Engineer: The target is a LuxR family two-component transcriptional regulator from Sphingobacterium, possibly just one domain of it. The site is a patch of helices and neighbouring loops.

The target sequence: MKKVIIIEDHPIVVCNLKLGLHGYDGVEVVETYSSGKSLMNSTILEEIDVALLDINLPDLNGFEISKYLKSNFPSIKIIGISSFEDYEHISLLLENGADGYIVKGAKNSEMLDAIAKVIQGEQYFCNTTQHALDMKAVMGNKVPQLTKREKKLIELANSHPSLEFISQQLGEDLDSTASFYRLLVEKIDFYNMDVDITVPNGI

The starting binder, an 84-residue minibinder: MSEEERLKFHIKQANKPIDEFYERHGKDPKLHKFLIEQTKLLIKHLEDEEKRAKKEKDKEKKRKLKKVIKKGLKEFKEKLKALQ

In silico complex, binder last:
Amino acid sequence: MKKVIIIEDHPIVVCNLKLGLHGYDGVEVVETYSSGKSLMNSTILEEIDVALLDINLPDLNGFEISKYLKSNFPSIKIIGISSFEDYEHISLLLENGADGYIVKGAKNSEMLDAIAKVIQGEQYFCNTTQHALDMKAVMGNKVPQLTKREKKLIELANSHPSLEFISQQLGEDLDSTASFYRLLVEKIDFYNMDVDITVPNGI
Amino acid sequence: MSEEERLKFHIKQANKPIDEFYERHGKDPKLHKFLIEQTKLLIKHLEDEEKRAKKEKDKEKKRKLKKVIKKGLKEFKEKLKALQ
Repeated sequence: MKKVIIIEDHPIVVCNLKLGLHGYDGVEVVETYSSGKSLMNSTILEEIDVALLDINLPDLNGFEISKYLKSNFPSIKIIGISSFEDYEHISLLLENGADGYIVKGAKNSEMLDAIAKVIQGEQYFCNTTQHALDMKAVMGNKVPQLTKREKKLIELANSHPSLEFISQQLGEDLDSTASFYRLLVEKIDFYNMDVDITVPNGI
Repeated sequence: MSEEERLKFHIKQANKPIDEFYERHGKDPKLHKFLIEQTKLLIKHLEDEEKRAKKEKDKEKKRKLKKVIKKGLKEFKEKLKALQ
């Protein structure tokens, strides 16, 4: 029996993941966590085989959680989950300890296959993830370009550093905007990019 | 992607897993109970989203959210009735 935890703050996504996994082929979802803080307070992590980790959490980014799990519970296999729109951050998540990556809309069979492969010590990636990794292998350690959305976030934060204003201008909720900001800061730091960004009020 | 479009996507993604779970596990009493519990949780979460949507100040966004939530509630409540 393989014990799985889910770290995800969106209750509908949690239910969908549970329905896709629980009772299938020796897999049990034993606990769910809505935040990085609640995960760090857990008393069962030594028993866990696999963590399904949303990279867009409201309190901690997925990179911080991945580092925490790998440092303190290195036997846990980590599968990152996110929306299709977040795939440009896949390499950062994997370099911070994740063993695989899937999108939230993936079929149950794909999710179960991912779990089976990471338990065997293999990495699992959807086609989009594999393409991004292939590009990195060809390009080496080149500093990635900022996307149009990342450039817009920097412009907004530097001109009007308010999470509410930025959220409104991007057309996203506050939690999604905060997660986007935190992921962008991690990218800038990880690649030592020559980019200045202001910390918005409300982070 | 807008908040209402994101919510619509998540609701839509839940329908097929409910049906597939029932087809595969519906004869196991423990897993059937689990499915009923998860379906009830989906309904509860949409009812909570409905309460939040009532507080939305943007009238057009509020209307779109309420439409998405009402359709999702109807679908999940029909599935729950069929399971019981």

Analyst: All structures here are computed, and each mutation's effect is inferred from how a prediction model scores the interface, with nothing measured. Each trial is compared with the working design, the best so far.

Engineer: The first mutation is p.Leu41Ile, on binder helix 2, where leucine grazes target Cys15. What happens?

Analyst: Predicted affinity increases, and Ile41 is kept. It rests against Cys15, while binder Leu35 gains contact with target Leu19. Branching nearer the backbone may fit this spot more snugly.

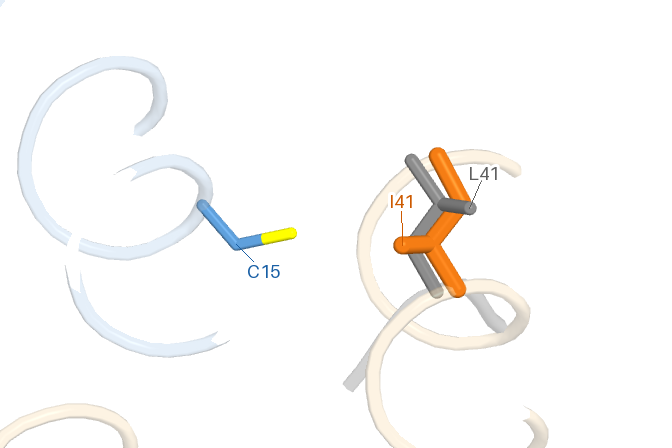
The p.Leu41Ile mutation beside target Cys15, with the old side chain gray, the new one orange and the target blue. Here and below, any dashes link polar atoms that lie close in one sampled model; some don't hold up in repeat predictions, and the text doesn't count them.

Engineer: Next door, binder Leu42 lies against target Ile12 and Cys15. What about p.Leu42Phe?

Analyst: It is predicted to impair binding severely, so Leu42 stays. The binder can no longer be placed reliably, perhaps because the rigid ring is too bulky for this space.

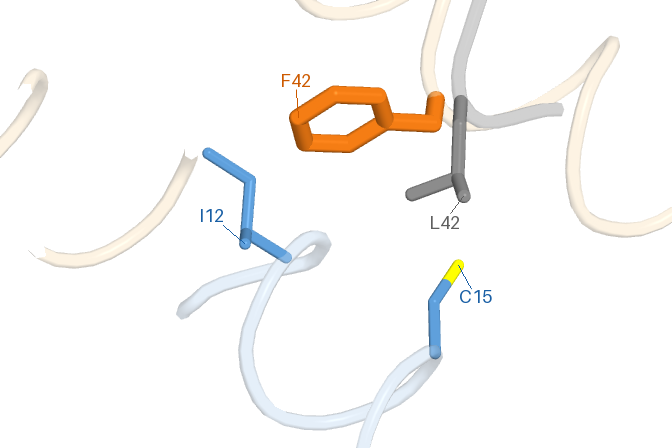
The p.Leu42Phe mutation with target Ile12 and Cys15.

Engineer: And p.Leu35Thr, replacing the helix 2 leucine that meets target Leu19?

Analyst: That is inferior by the score and is dropped. The binder sits differently, with Thr35 hydrogen bonding to target His10. A small polar side chain probably covers Leu19 less well than leucine does.

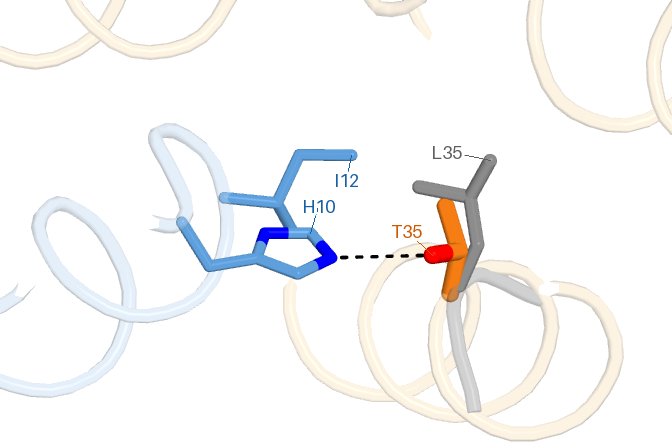
The p.Leu35Thr mutation with target His10 and Ile12, the old binder overlaid on the new pose.

Engineer: Neither binder Lys16, on helix 1, nor Glu49, on helix 2, touches the target consistently. How does p.Lys16Glu + p.Glu49Tyr fare?

Analyst: The pair is predicted to improve binding, and both join the working design. Neither new residue makes a lasting target contact, so the contacts don't explain the gain, and neither mutation can be credited alone.

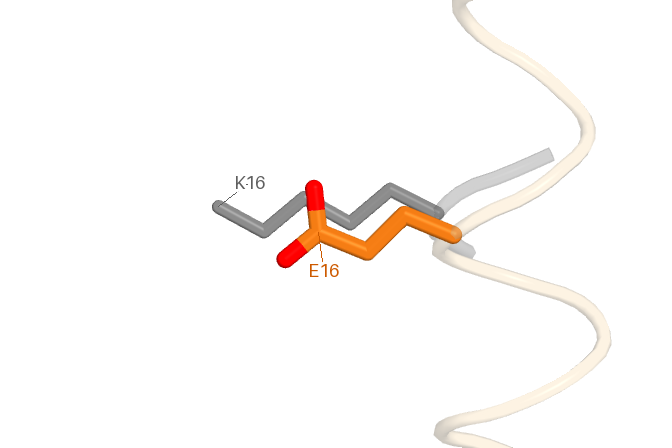
The p.Lys16Glu mutation, with no target residue near enough to draw.

Engineer: Binder Leu46, on helix 2, just brushes target Ile12. What does p.Leu46Phe do?

Analyst: Predicted affinity decreases sharply, and Leu46 remains. The ring does press against Ile12, so added contact is no guarantee of a better design. It may crowd the neighbouring packing, though the contacts don't establish that.

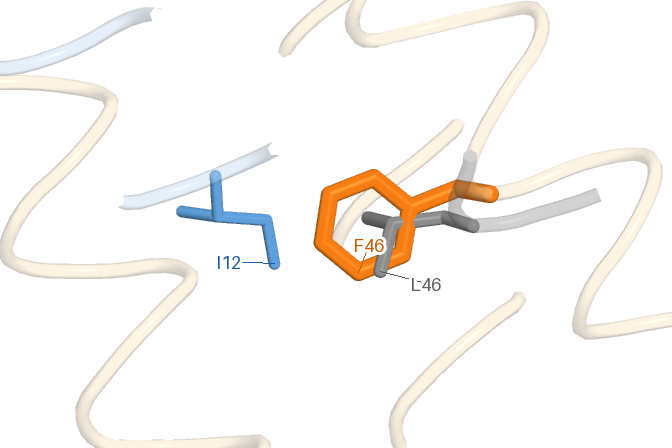
The p.Leu46Phe mutation beside target Ile12.

Engineer: Back at binder Leu42, against target Ile12 and Cys15, what about p.Leu42Trp?

Analyst: It is far inferior by the score, and leucine stays. No dependable bound arrangement emerges. With both aromatic replacements faring so badly, this patch seems to need a compact aliphatic side chain.

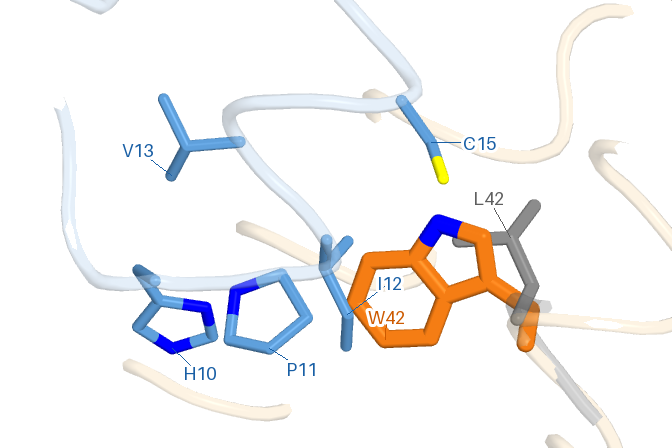
The p.Leu42Trp variant overlaid on the earlier pose, with target His10, Pro11, Ile12, Val13 and Cys15.

Engineer: On helix 1, binder Gln13 lightly touches target Asn16 and Gly105. What follows from p.Gln13Ile?

Analyst: A large decrease in predicted affinity, so Gln13 is retained. The binder's placement becomes uncertain. Such light contacts hardly explain this, but a branched hydrophobic group may be a poor neighbour for the polar amide of Asn16.

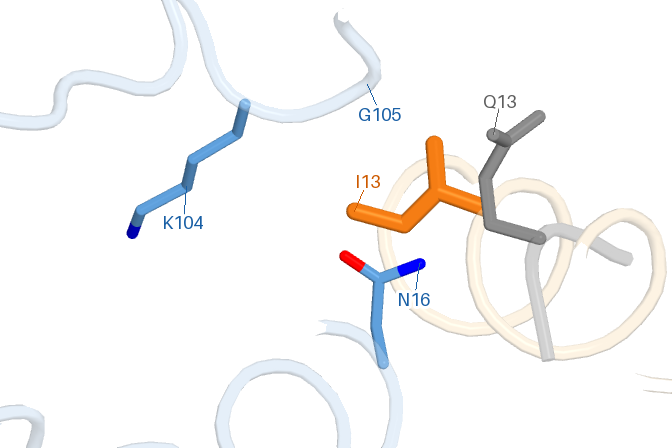
The p.Gln13Ile mutation with target Asn16, Lys104 and Gly105.

Engineer: Then p.Gln13Ser + p.Leu31Glu changes that same glutamine and a helix 2 leucine that skims target His22. What is the result?

Analyst: Together they are predicted to impair binding, and neither is kept. Ser13 still grazes Asn16 and Gly105, while Glu31 hydrogen bonds to His22. The binder shifts: its Glu20 gains a hydrogen bond to target Asn108, and its Phe21 moves from target Tyr24 to His22. Binder His25 loses both its contact with Tyr24 and its bond to the backbone of target Gly23. Those losses along the loop may outweigh the gains, but either mutation could be responsible.

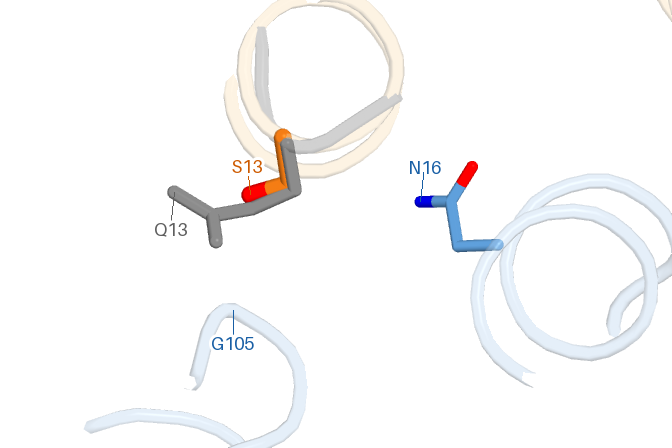
The p.Gln13Ser mutation with target Asn16 and Gly105, the old binder overlaid on the new pose.

Engineer: Binder Pro17, in helix 1, only just reaches target Asn16, Leu19 and Asn108. How does p.Pro17Asn compare?

Analyst: It is superior by the score and enters the working design. Asn17 hydrogen bonds to Asn16, including its backbone, and to Asn108, while leaning on Leu19. Binder Gln13 now packs against and hydrogen bonds to Asn16, and binder Phe9 meets target Gly105, although binder His10 loses contact with target His10. An amide both donates and accepts hydrogen bonds, which likely suits the two target asparagines. Removing proline may also relax the helix.

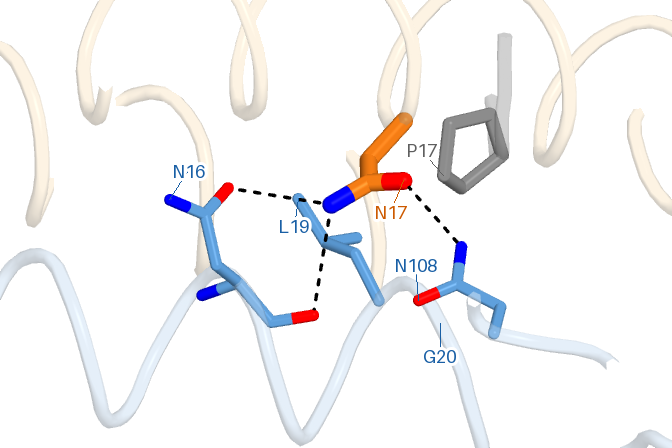
The p.Pro17Asn mutation with target Asn16, Leu19, Gly20 and Asn108.

Engineer: Binder His10 sits on target Ile12 and Val13, and its backbone hydrogen bonds to target Asn16. What about p.His10Phe?

Analyst: Predicted affinity is about the same, so His10 stays. Phenylalanine keeps all those contacts, suggesting that either ring can cover this hydrophobic patch.

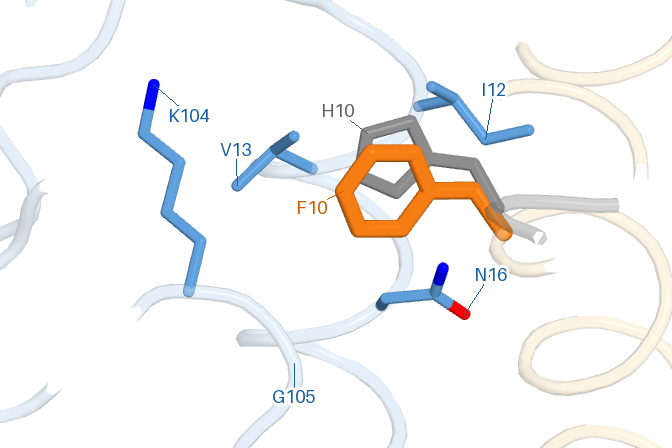
The p.His10Phe mutation with target Ile12, Val13, Asn16, Lys104 and Gly105.

Engineer: Binder Glu20, on helix 1, brushes target Tyr24 and Asn108, while binder Gln38, on helix 2, lies along target Lys18 and Leu19. What does p.Glu20Asp + p.Gln38Met do?

Analyst: The pair is roughly level by the score and is not adopted. Asp20 grazes only Tyr24, and Met38 keeps glutamine's partners. Reach may matter more than polarity at position 38, though opposing effects could be cancelling.

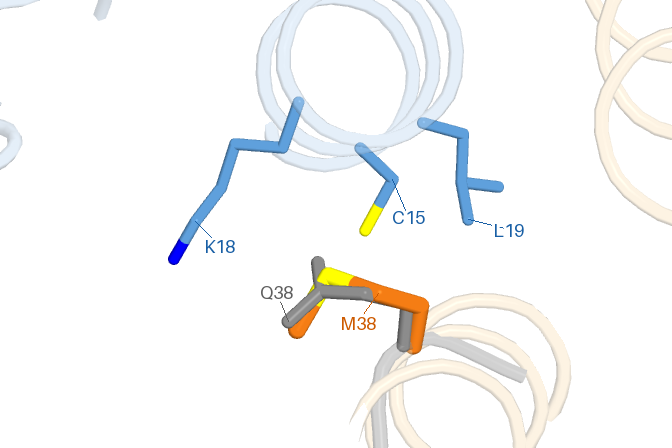
The p.Gln38Met mutation with target Cys15, Lys18 and Leu19.

Engineer: And p.Asn17Ala + p.His45Trp? Binder Asn17 bonds to target Asn16 and Asn108, and binder His45, on helix 2, covers target Pro11 and Ile12.

Analyst: Predicted affinity decreases, and the working design stands. Trp45 covers the same two residues. Ala17 keeps the contact with target Leu19 but none of the hydrogen bonds, and binder Gln13 lets go of Asn16. The lost bonds are a plausible cause, but this trial cannot separate the mutations.

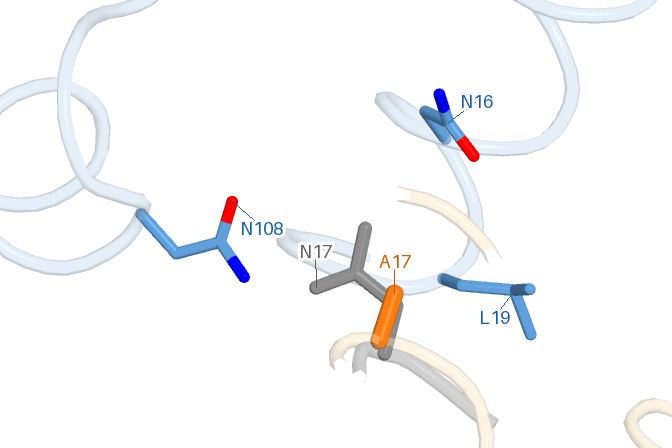
The p.Asn17Ala mutation in the paired variant, with target Asn16, Leu19 and Asn108.

Engineer: What about p.Asn17Ala alone, replacing that same partner of target Asn16, Leu19 and Asn108?

Analyst: It too is predicted to impair binding, so Asn17 stays. Alanine touches only Leu19, and binder Gln13 again loses Asn16. Binder His25 also loses its bond to target Gly23, while binder His10 regains target His10. Since alanine suits helices well, asparagine's advantage probably lies in its hydrogen bonds, beyond simply replacing proline.

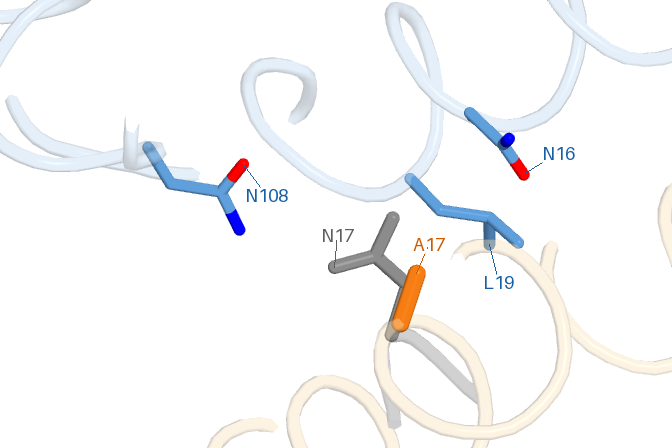
The p.Asn17Ala mutation alone, with target Asn16, Leu19 and Asn108.

Engineer: How does p.His45Glu fare, where the binder's histidine rests on target Pro11 and Ile12?

Analyst: Predicted binding is essentially unchanged, and His45 remains. Glutamate lies against the same pair, so a ring appears unnecessary here.

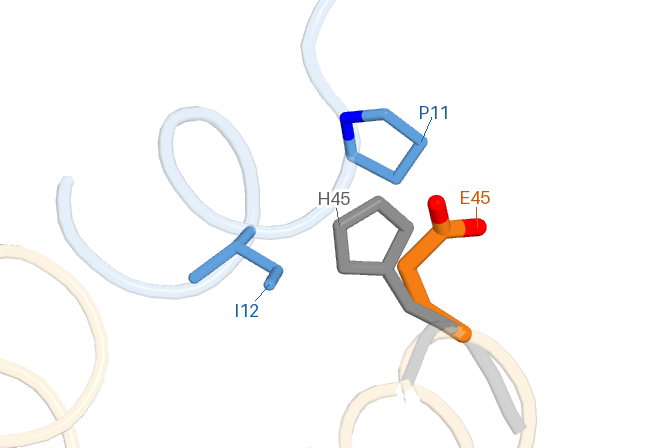
The p.His45Glu mutation with target Pro11 and Ile12.

Engineer: Binder Lys71, on helix 3, has no consistent target contact. What does p.Lys71Glu do?

Analyst: The two designs are comparable by the score, and Lys71 stays. Glu71 has no lasting target contact either, which is probably why reversing the charge matters little.

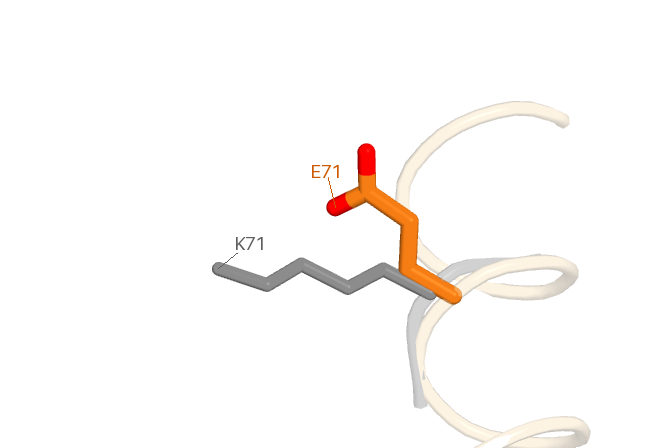
The p.Lys71Glu mutation, with no target residue near enough to draw.

Engineer: Which design is best overall?

Analyst: The one carrying p.Lys16Glu + p.Pro17Asn + p.Leu41Ile + p.Glu49Tyr. It is far superior to the start by the score, and its interface is predicted with confidence.

Its sequence: MSEEERLKFHIKQANENIDEFYERHGKDPKLHKFLIEQTKILIKHLEDYEKRAKKEKDKEKKRKLKKVIKKGLKEFKEKLKALQ

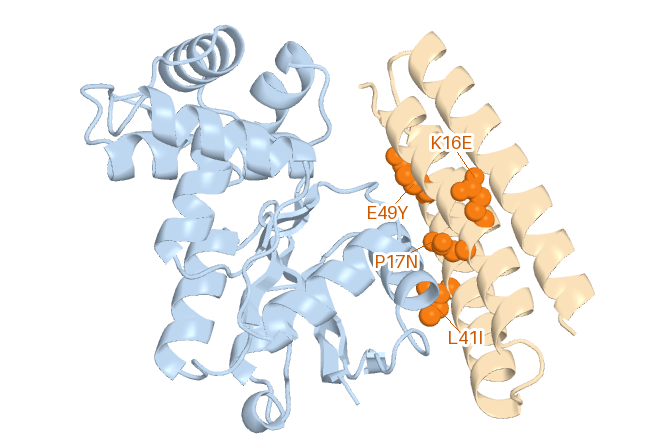
The final complex, with the target pale blue, the binder pale orange and side chains that differ from the start as orange spheres.

Engineer: So what does this target want from a binder?

Analyst: On helix 1, the predictions favor amides: Gln13 and Asn17 hydrogen bond to target Asn16, and Asn17 also reaches target Asn108. On helix 2, they favor compact aliphatic side chains, with Ile41 on target Cys15 and Leu42 on target Ile12 and Cys15.

Around these, binder Phe21, Arg24, His25 and Phe34 cover target Lys18, Leu19 and the loop from His22 to Tyr24, and binder Arg6 forms salt bridges with target Glu172 and Asp173, though no trial varies those binder residues. Binder position 10 accepts histidine or phenylalanine, and position 45 histidine or glutamate.

The predictions argue against large rings at binder position 42, phenylalanine at 46, isoleucine at 13 and threonine at 35.